A minibinder against a DUF4259 domain-containing protein

The starting design was an 82-residue minibinder with three helices, which laid mainly its second and third helices against an acidic surface of a DUF4259 domain-containing protein from Streptomycetaceae. All structures and binding outcomes here were computed, and none has experimental support.

Target sequence: MGTWDIGPFDNDTAADFCGSLDEAAEGEREGVVRGALLRVVGTADYLEAPEGEEAVAAAALVAAQCPGGDPVDSAYGPEEPLPDLSALRGDAVQALDRVMTEPSELLELWAESDGDPWLASVRRLRDVLLVQEVAEGRHPSRAEGHSVR

Starting binder: GKLSKKEQIKKLKEQAKKDVKLGFANYDNNPQLPRRVWYWLKKQGKAPEDPKAPISESIILTYNIIKVGKRLARLIKRVLKQ

Here is the predicted structure of the unmutated complex.
């Protein structure tokens, strides 16, 4: 099982991380997301792949709340509501940069298995996190991620 | 829709059985899977100190059954919400 696609929730580690968010008390969920990001940012030596995977998932949760971010549309994402994570955008950018910088086990493992699409997906998350909110000449979009089905 | 919810769930269960077998059979040829099993054990306080230490076949099989089962439960939930 392990990893089945390049998406931020397409692996067992990310799915378990999101399950831990569902099990956490509502007031603790931002701290769980922040913790995943800061563990990676604070890793000066070798970054182990599971911590990298949790950080990519955490960053994707933050990015989903940003303008232009894709909603979390994965069966393996969290089911419980998350608070406003906008304060974590900077940490998320730093964590993704760390994941993409050697020595990084997740980066090395993807390099062994045609990792260009994965790397592009991580860079897209980073780009979303950096986008300034649009205020110029456009009407705000509807929330596209509502389960209007 | 050509497939009923019951038929979709049956197909998901059949795929889950194949996924357990595939995850076990591919353990040595999937560079990410040993690290995932070790991390899963670490979160339970059961991981060997050396991340490269061999892991028993029974633990590898148990890992795959649990993870595939979690995936299956989530996929069934989505079918039932259609």
């Amino acid at each position: 099982m392990g990893t089945w696609d390049i998406g931020p929730f397409d692996n067992d580690t990310a799915a378990d991380f999101c399950g831990s968010l569902d099990e956490a008390a509502e007031g603790e969920r931002e701290g769980v997301v922040r913790g995943a990001l800061l563990r990676v940012v604070g890793t000066a030596d070798y970054l182990e792949a599971p911590e990298g995977e949790e950080a990519v998932a955490a960053a994707a949760l933050v990015a989903a709340q940003c303008p232009g971010g894709d909603p979390v549309d994965s069966a393996y994402g969290p089911e419980e509501p998350l608070p406003d994570l906008s304060a974590l955008r900077g940490d998320a950018v730093q964590a993704l940069d760390r994941v993409m910088t050697e020595p990084s086990e997740l980066l090395e493992l993807w390099a062994e298995s045609d990792g260009d699409p994965w790397l592009a997906s991580v860079r897209r998350l980073r780009d979303v996190l950096l986008v300034q909110e649009v205020a110029e000449g456009r009407h705000p979009s509807r929330a596209e991620g509502h389960s209007v089905r | 829709g050509k497939l009923s919810k019951k038929e979709q769930i049956k197909k998901l269960k059949e795929q889950a059985k194949k996924d357990v077998k595939l995850g076990f059979a591919n353990y040595d040829n999937n560079p990410q899977l040993p690290r995932r099993v070790w991390y899963w054990l670490k979160k339970q306080g059961k991981a060997p100190e050396d991340p490269k230490a061999p892991i028993s076949e029974s633990i590898i099989l148990t890992y795959n059954i649990i993870k595939v089962g979690k995936r299956l439960a989530r996929l069934i939930k989505r079918v039932l919400k259609q």

On binder helix 2, R35 paired with target E105, R36 reached target E53 and the N-terminal stretch, and Y39 rested on target P50. Along helix 3, K67 and K70 paired with target D16, R71 lay against target M1 and Y76, and R74 paired with target D22.

The first candidate changed R to T at position 35 and K to R at position 43, which appeared to compromise predicted binding. Binder R35 had formed a salt bridge with target E105, while K43 had no stable partner. The mutant could not be placed reliably, but threonine was probably a poor substitute for a long cation. The starting design remained the current lead.

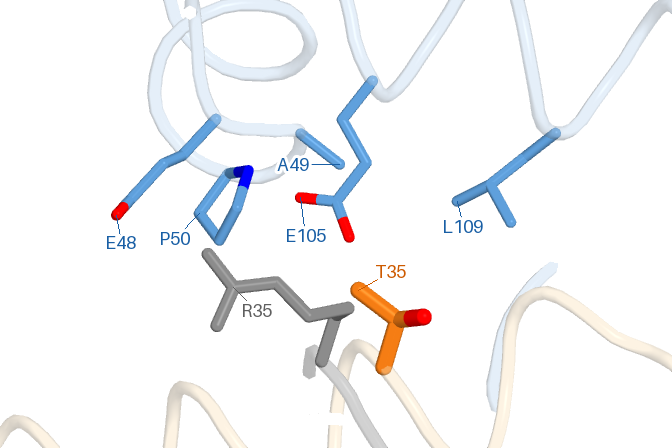
R to T at position 35, with the old side chain gray, the new one orange, and target E48, P50, E105 and L109 blue. Dashes in these pictures mark polar contacts in a single prediction; some don't hold up in repeat predictions, and the text doesn't count them.

With G to R at position 23, a great deal of predicted affinity was gained. The glycine, on helix 1, had only grazed target M1. Arginine packed against that methionine and formed a salt bridge with target D12, apparently using space and charge that glycine could not. This became the current lead.

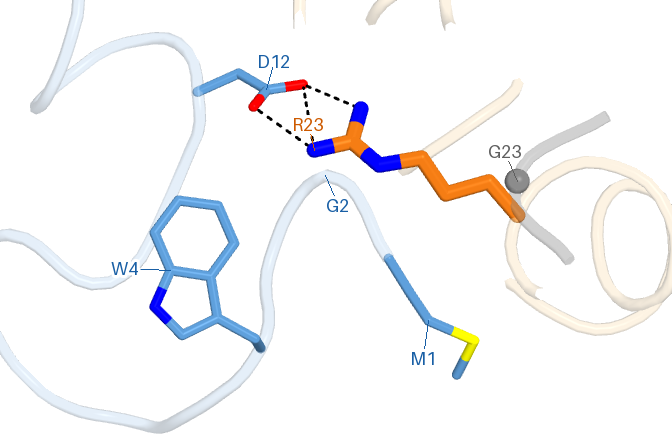
G to R at position 23, near target M1, W4 and D12.

The verdict on Y to K at position 39 with K to H at position 70 was much poorer predicted binding. Binder Y39 had nestled against target E48, P50 and E105, hydrogen bonding to the last, whereas K70 only brushed target D16. No dependable pose emerged, so the lost ring is only the likelier suspect.

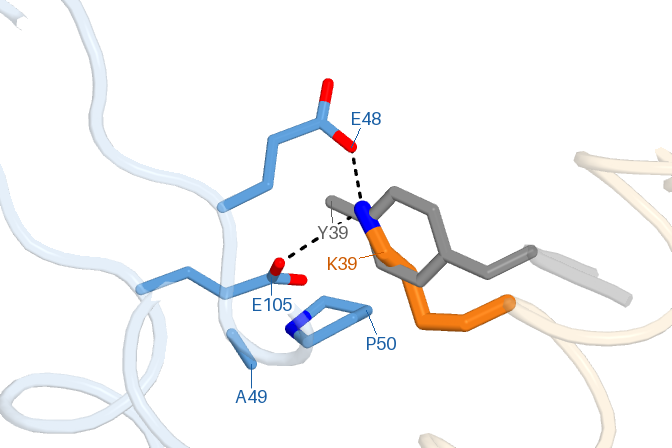
Y to K at position 39, near target E48, P50 and E105.

Changing R to Q at position 23 and R to H at position 74 appeared to compromise modelled binding severely. Binder Q23 still touched target M1 but gave up the salt bridge to D12. On helix 3, H74 leaned on target Y76, where arginine had bridged D22 and E79. Losing charge pairs at two sites plausibly explained the drop.

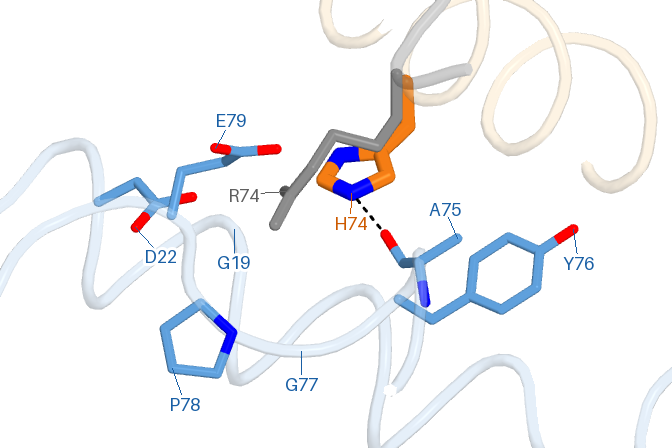
R to H at position 74, near target D22, Y76 and E79.

As a result of R to V at position 74 and R to I at position 78, much predicted affinity was lost. Valine scarcely reached target D22 and E23, and the old salt bridges were gone. Position 78 traded contact with target A75 for E79. Binder K81 picked up target E80, but the hydrophobic pair seemed ill suited to this acidic patch.

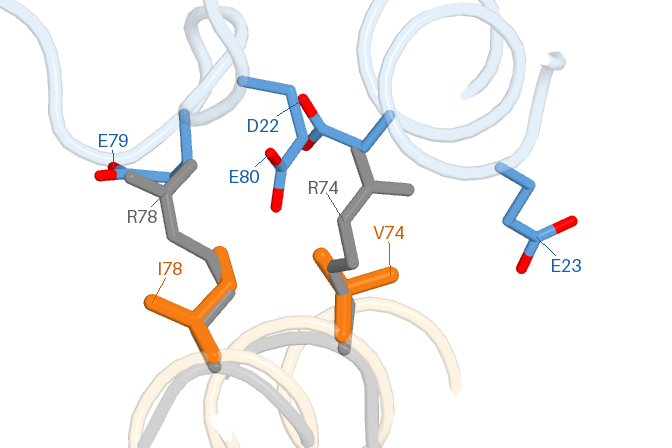
R to V at position 74 and R to I at position 78, near target D22, E23, E79 and E80, with the old binder laid onto the new pose.

For L to F at position 22 with K to E at position 42, the prediction was far poorer binding. Binder L22 had packed against target M1, and K42 had paired with target E48. Neither replacement held a contact. Glutamate may also have been repelled by E48, though the two effects could not be separated.

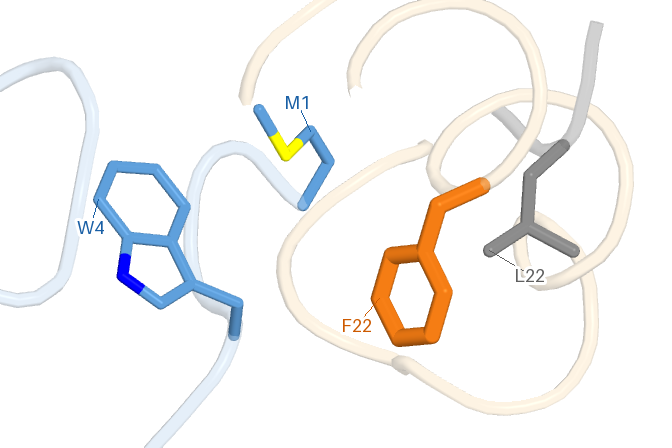
L to F at position 22, near target M1 and W4.

Mutating K to R at position 67 appeared to weaken predicted binding sharply. Both side chains lay against target D12 and paired with D16, so the local contacts did not explain it. Elsewhere, binder R23 and N30 lost contacts with target M1, hinting that the bulkier group shifted the fit.

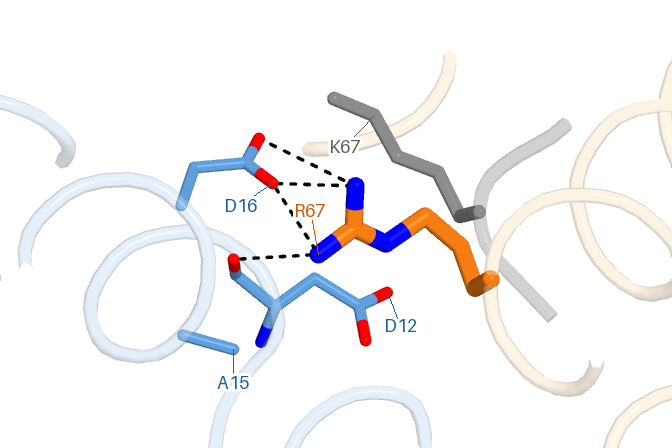
K to R at position 67, near target D12, A15 and D16.

With R to Q at position 36 and K to Q at position 67, predicted affinity was gained. Binder R36 had engaged target G2, T3, T13 and E53; glutamine instead hydrogen bonded to N11, E53 and the D12 backbone. Binder Q67 stayed against target D12 without the bridge to D16. Nearby, binder P31 met target W110, and binder Q32 reached target E53 and L106. The smaller amide may have let helix 2 settle better, but neither mutation was tested alone. Both joined R23 in the current lead.

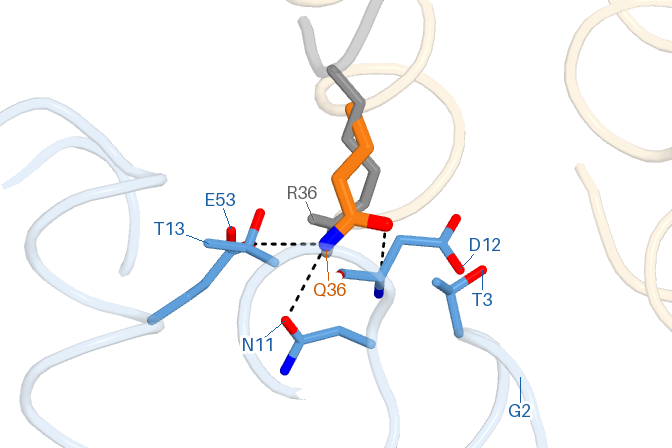
R to Q at position 36, near target T3, N11, D12 and E53.

The result for D to K at position 28 with N to Q at position 30 was poorer predicted binding. Position 28 had no lasting contact either way. In the binder loop, Q30 kept the packing against target W4 and added a hydrogen bond to its backbone. Binder Q32 and Q36 lost hydrogen bonds, however, which may have outweighed the addition.

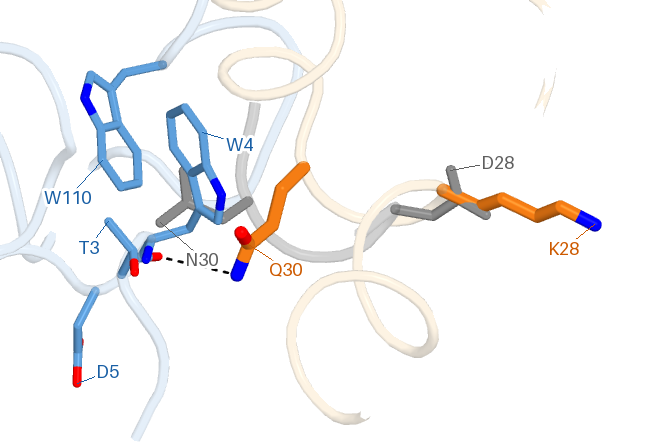
N to Q at position 30 and D to K at position 28, with target W4, D5 and W110.

Changing A to E at position 25 and R to Q at position 71 appeared to compromise computed binding badly. Position 25 remained without a partner. Binder R71 had bridged target D12 and D16; glutamine kept the packing against A15 and Y76 but offered the acids only a hydrogen bond to D16. The lost charge seemed the likelier cause.

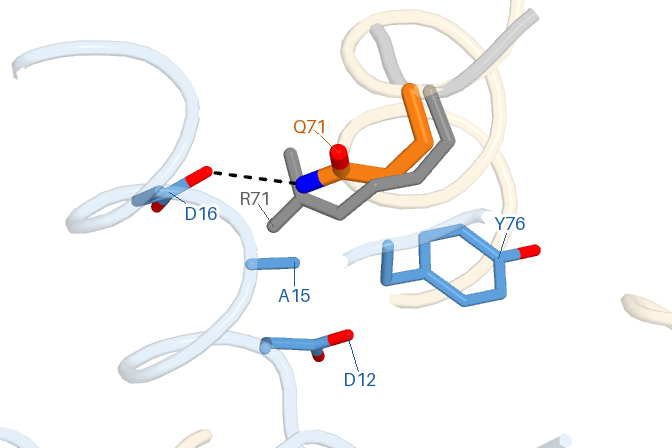
R to Q at position 71, near target D12, A15, D16 and Y76.

As a result of Q to K at position 36 and R to Q at position 71, predicted affinity fell steeply. Lysine paired with target E53 and returned toward G2 and T13, much like the original arginine, while binder P31 left target W110. Position 71 again lost its salt bridges, so the lysine's share was unclear.

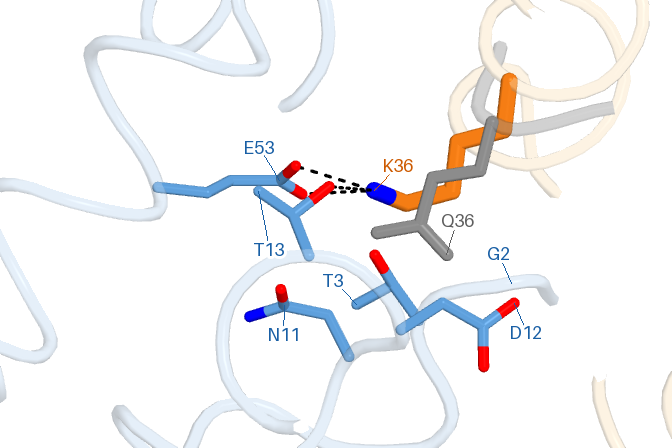
Q to K at position 36, near target G2, N11, T13 and E53.

The verdict on N to L at position 26 was much poorer predicted binding. Neither side chain on helix 1 touched the target consistently, so the effect was presumably indirect. On helix 2, binder P31 lost target W110, and binder Q32 exchanged target E53 and L106 for L109.

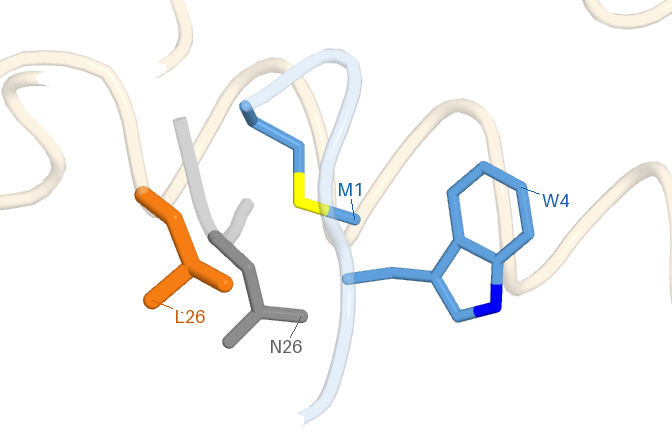
N to L at position 26, with target M1 and W4.

On its own, R to Q at position 71 appeared to compromise predicted binding severely. Glutamine retained only the contact with target Y76, giving up D12, A15 and D16. This mutation was thus enough for a large loss, suggesting that the two aspartates favored a cation here, and it could account for both earlier candidates that contained it.

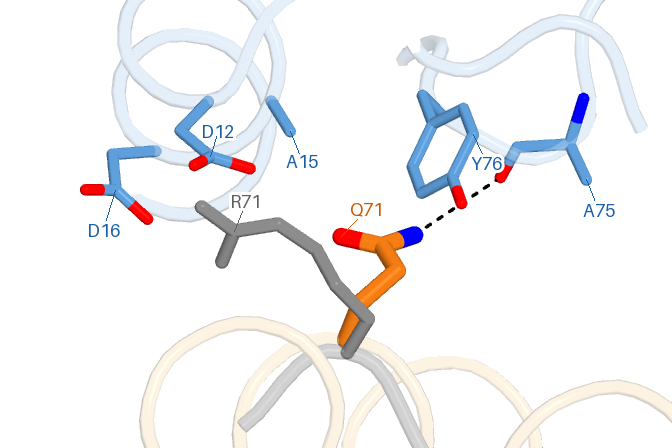
R to Q at position 71, near target D12, D16, A75 and Y76.

With N to V at position 26 and L to H at position 33, much modelled affinity was lost. Valine grazed target M1 and G2, and histidine packed against G2 where leucine had skimmed D12. Binder P31 and Q32 lost the same contacts as with leucine at 26. A hydrophobic residue there may unsettle helix 2, although the histidine could also have contributed.

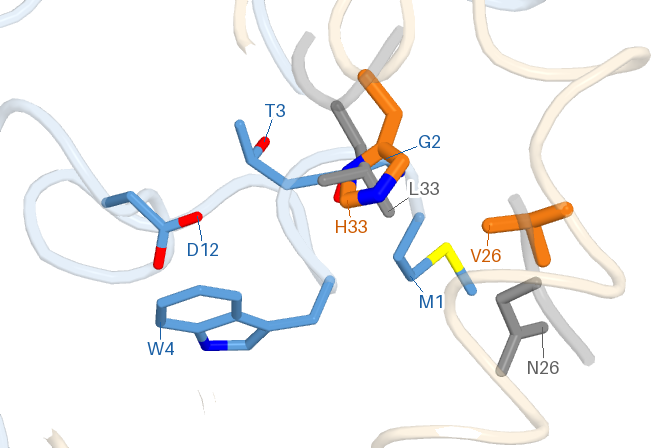
L to H at position 33 and N to V at position 26, near target M1, G2 and D12.

For L to F at position 22 with K to A at position 81, the prediction was poorer binding. Phenylalanine found target W4, where leucine had only brushed M1. Alanine removed the salt bridge to target E80, and binder R78 lost its hydrogen bonds to the backbone of target A75 and G77. Loosening the end of helix 3 may have cost more than the ring supplied.

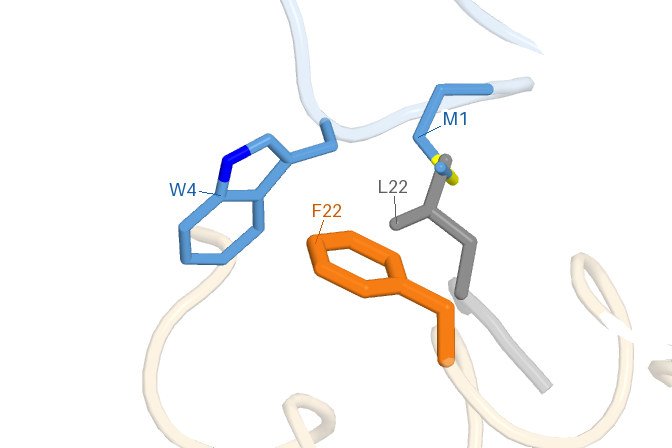
L to F at position 22, beside target M1 and W4.

Changing Y to T at position 39 and Y to E at position 63 appeared to weaken predicted binding greatly. Binder Y39 had covered target E48, P50 and E105, and binder Y63 had hydrogen bonded to target D12. The new pose was too uncertain to read, but removing both rings and putting an acid near D12 were plausible causes.

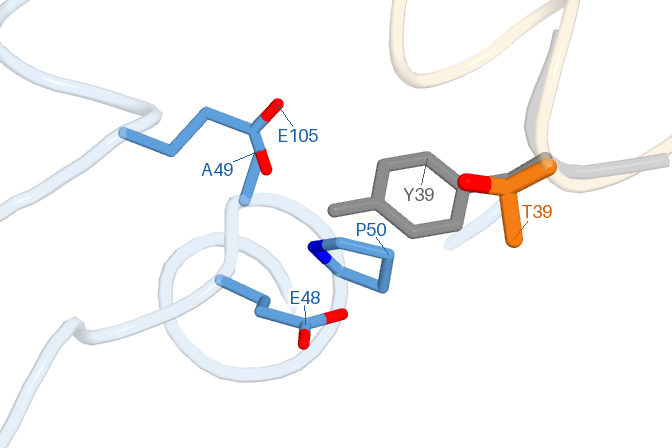
Y to T at position 39, near target E48, A49, P50 and E105.

The best design overall carried G to R at position 23, R to Q at position 36 and K to Q at position 67. It had a confidently modelled interface and was predicted to bind far better than the start.

Final binder: GKLSKKEQIKKLKEQAKKDVKLRFANYDNNPQLPRQVWYWLKKQGKAPEDPKAPISESIILTYNIIQVGKRLARLIKRVLKQ

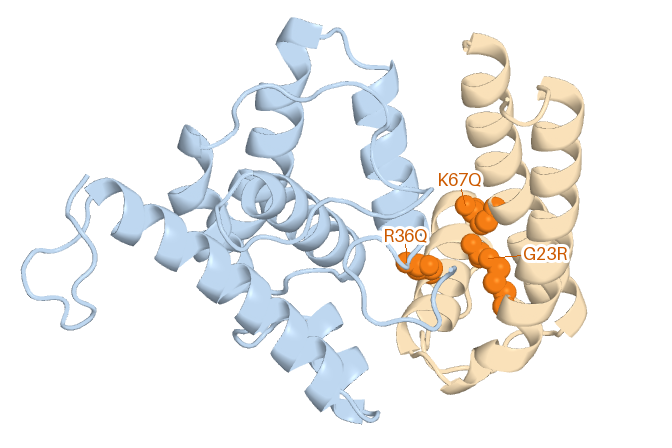
The final complex, with the target pale blue, the binder pale orange and the side chains that differ from the start as orange spheres.

Against this target, the predictions favored well-placed positive charge. The clearest cases were binder R23 against target D12 and binder R71 against target D12 and D16, each isolated by a single mutation. Paired mutations also supported keeping binder R35 for target E105, R74 for target D22, R78 and K81 for the target loop bearing E79 and E80, and the tyrosines at 39 and 63, whose rings both packed and hydrogen bonded.

Charge was not preferred everywhere: glutamines at 36 and 67, taken together, were favored over the original cations, with binder P31 and Q32 seated against target W110. The predictions argued against arginine at 67, hydrophobic replacements for N26, phenylalanine at 22 in the pairings tried, and short hydrophobic or acidic side chains facing the target's carboxylates.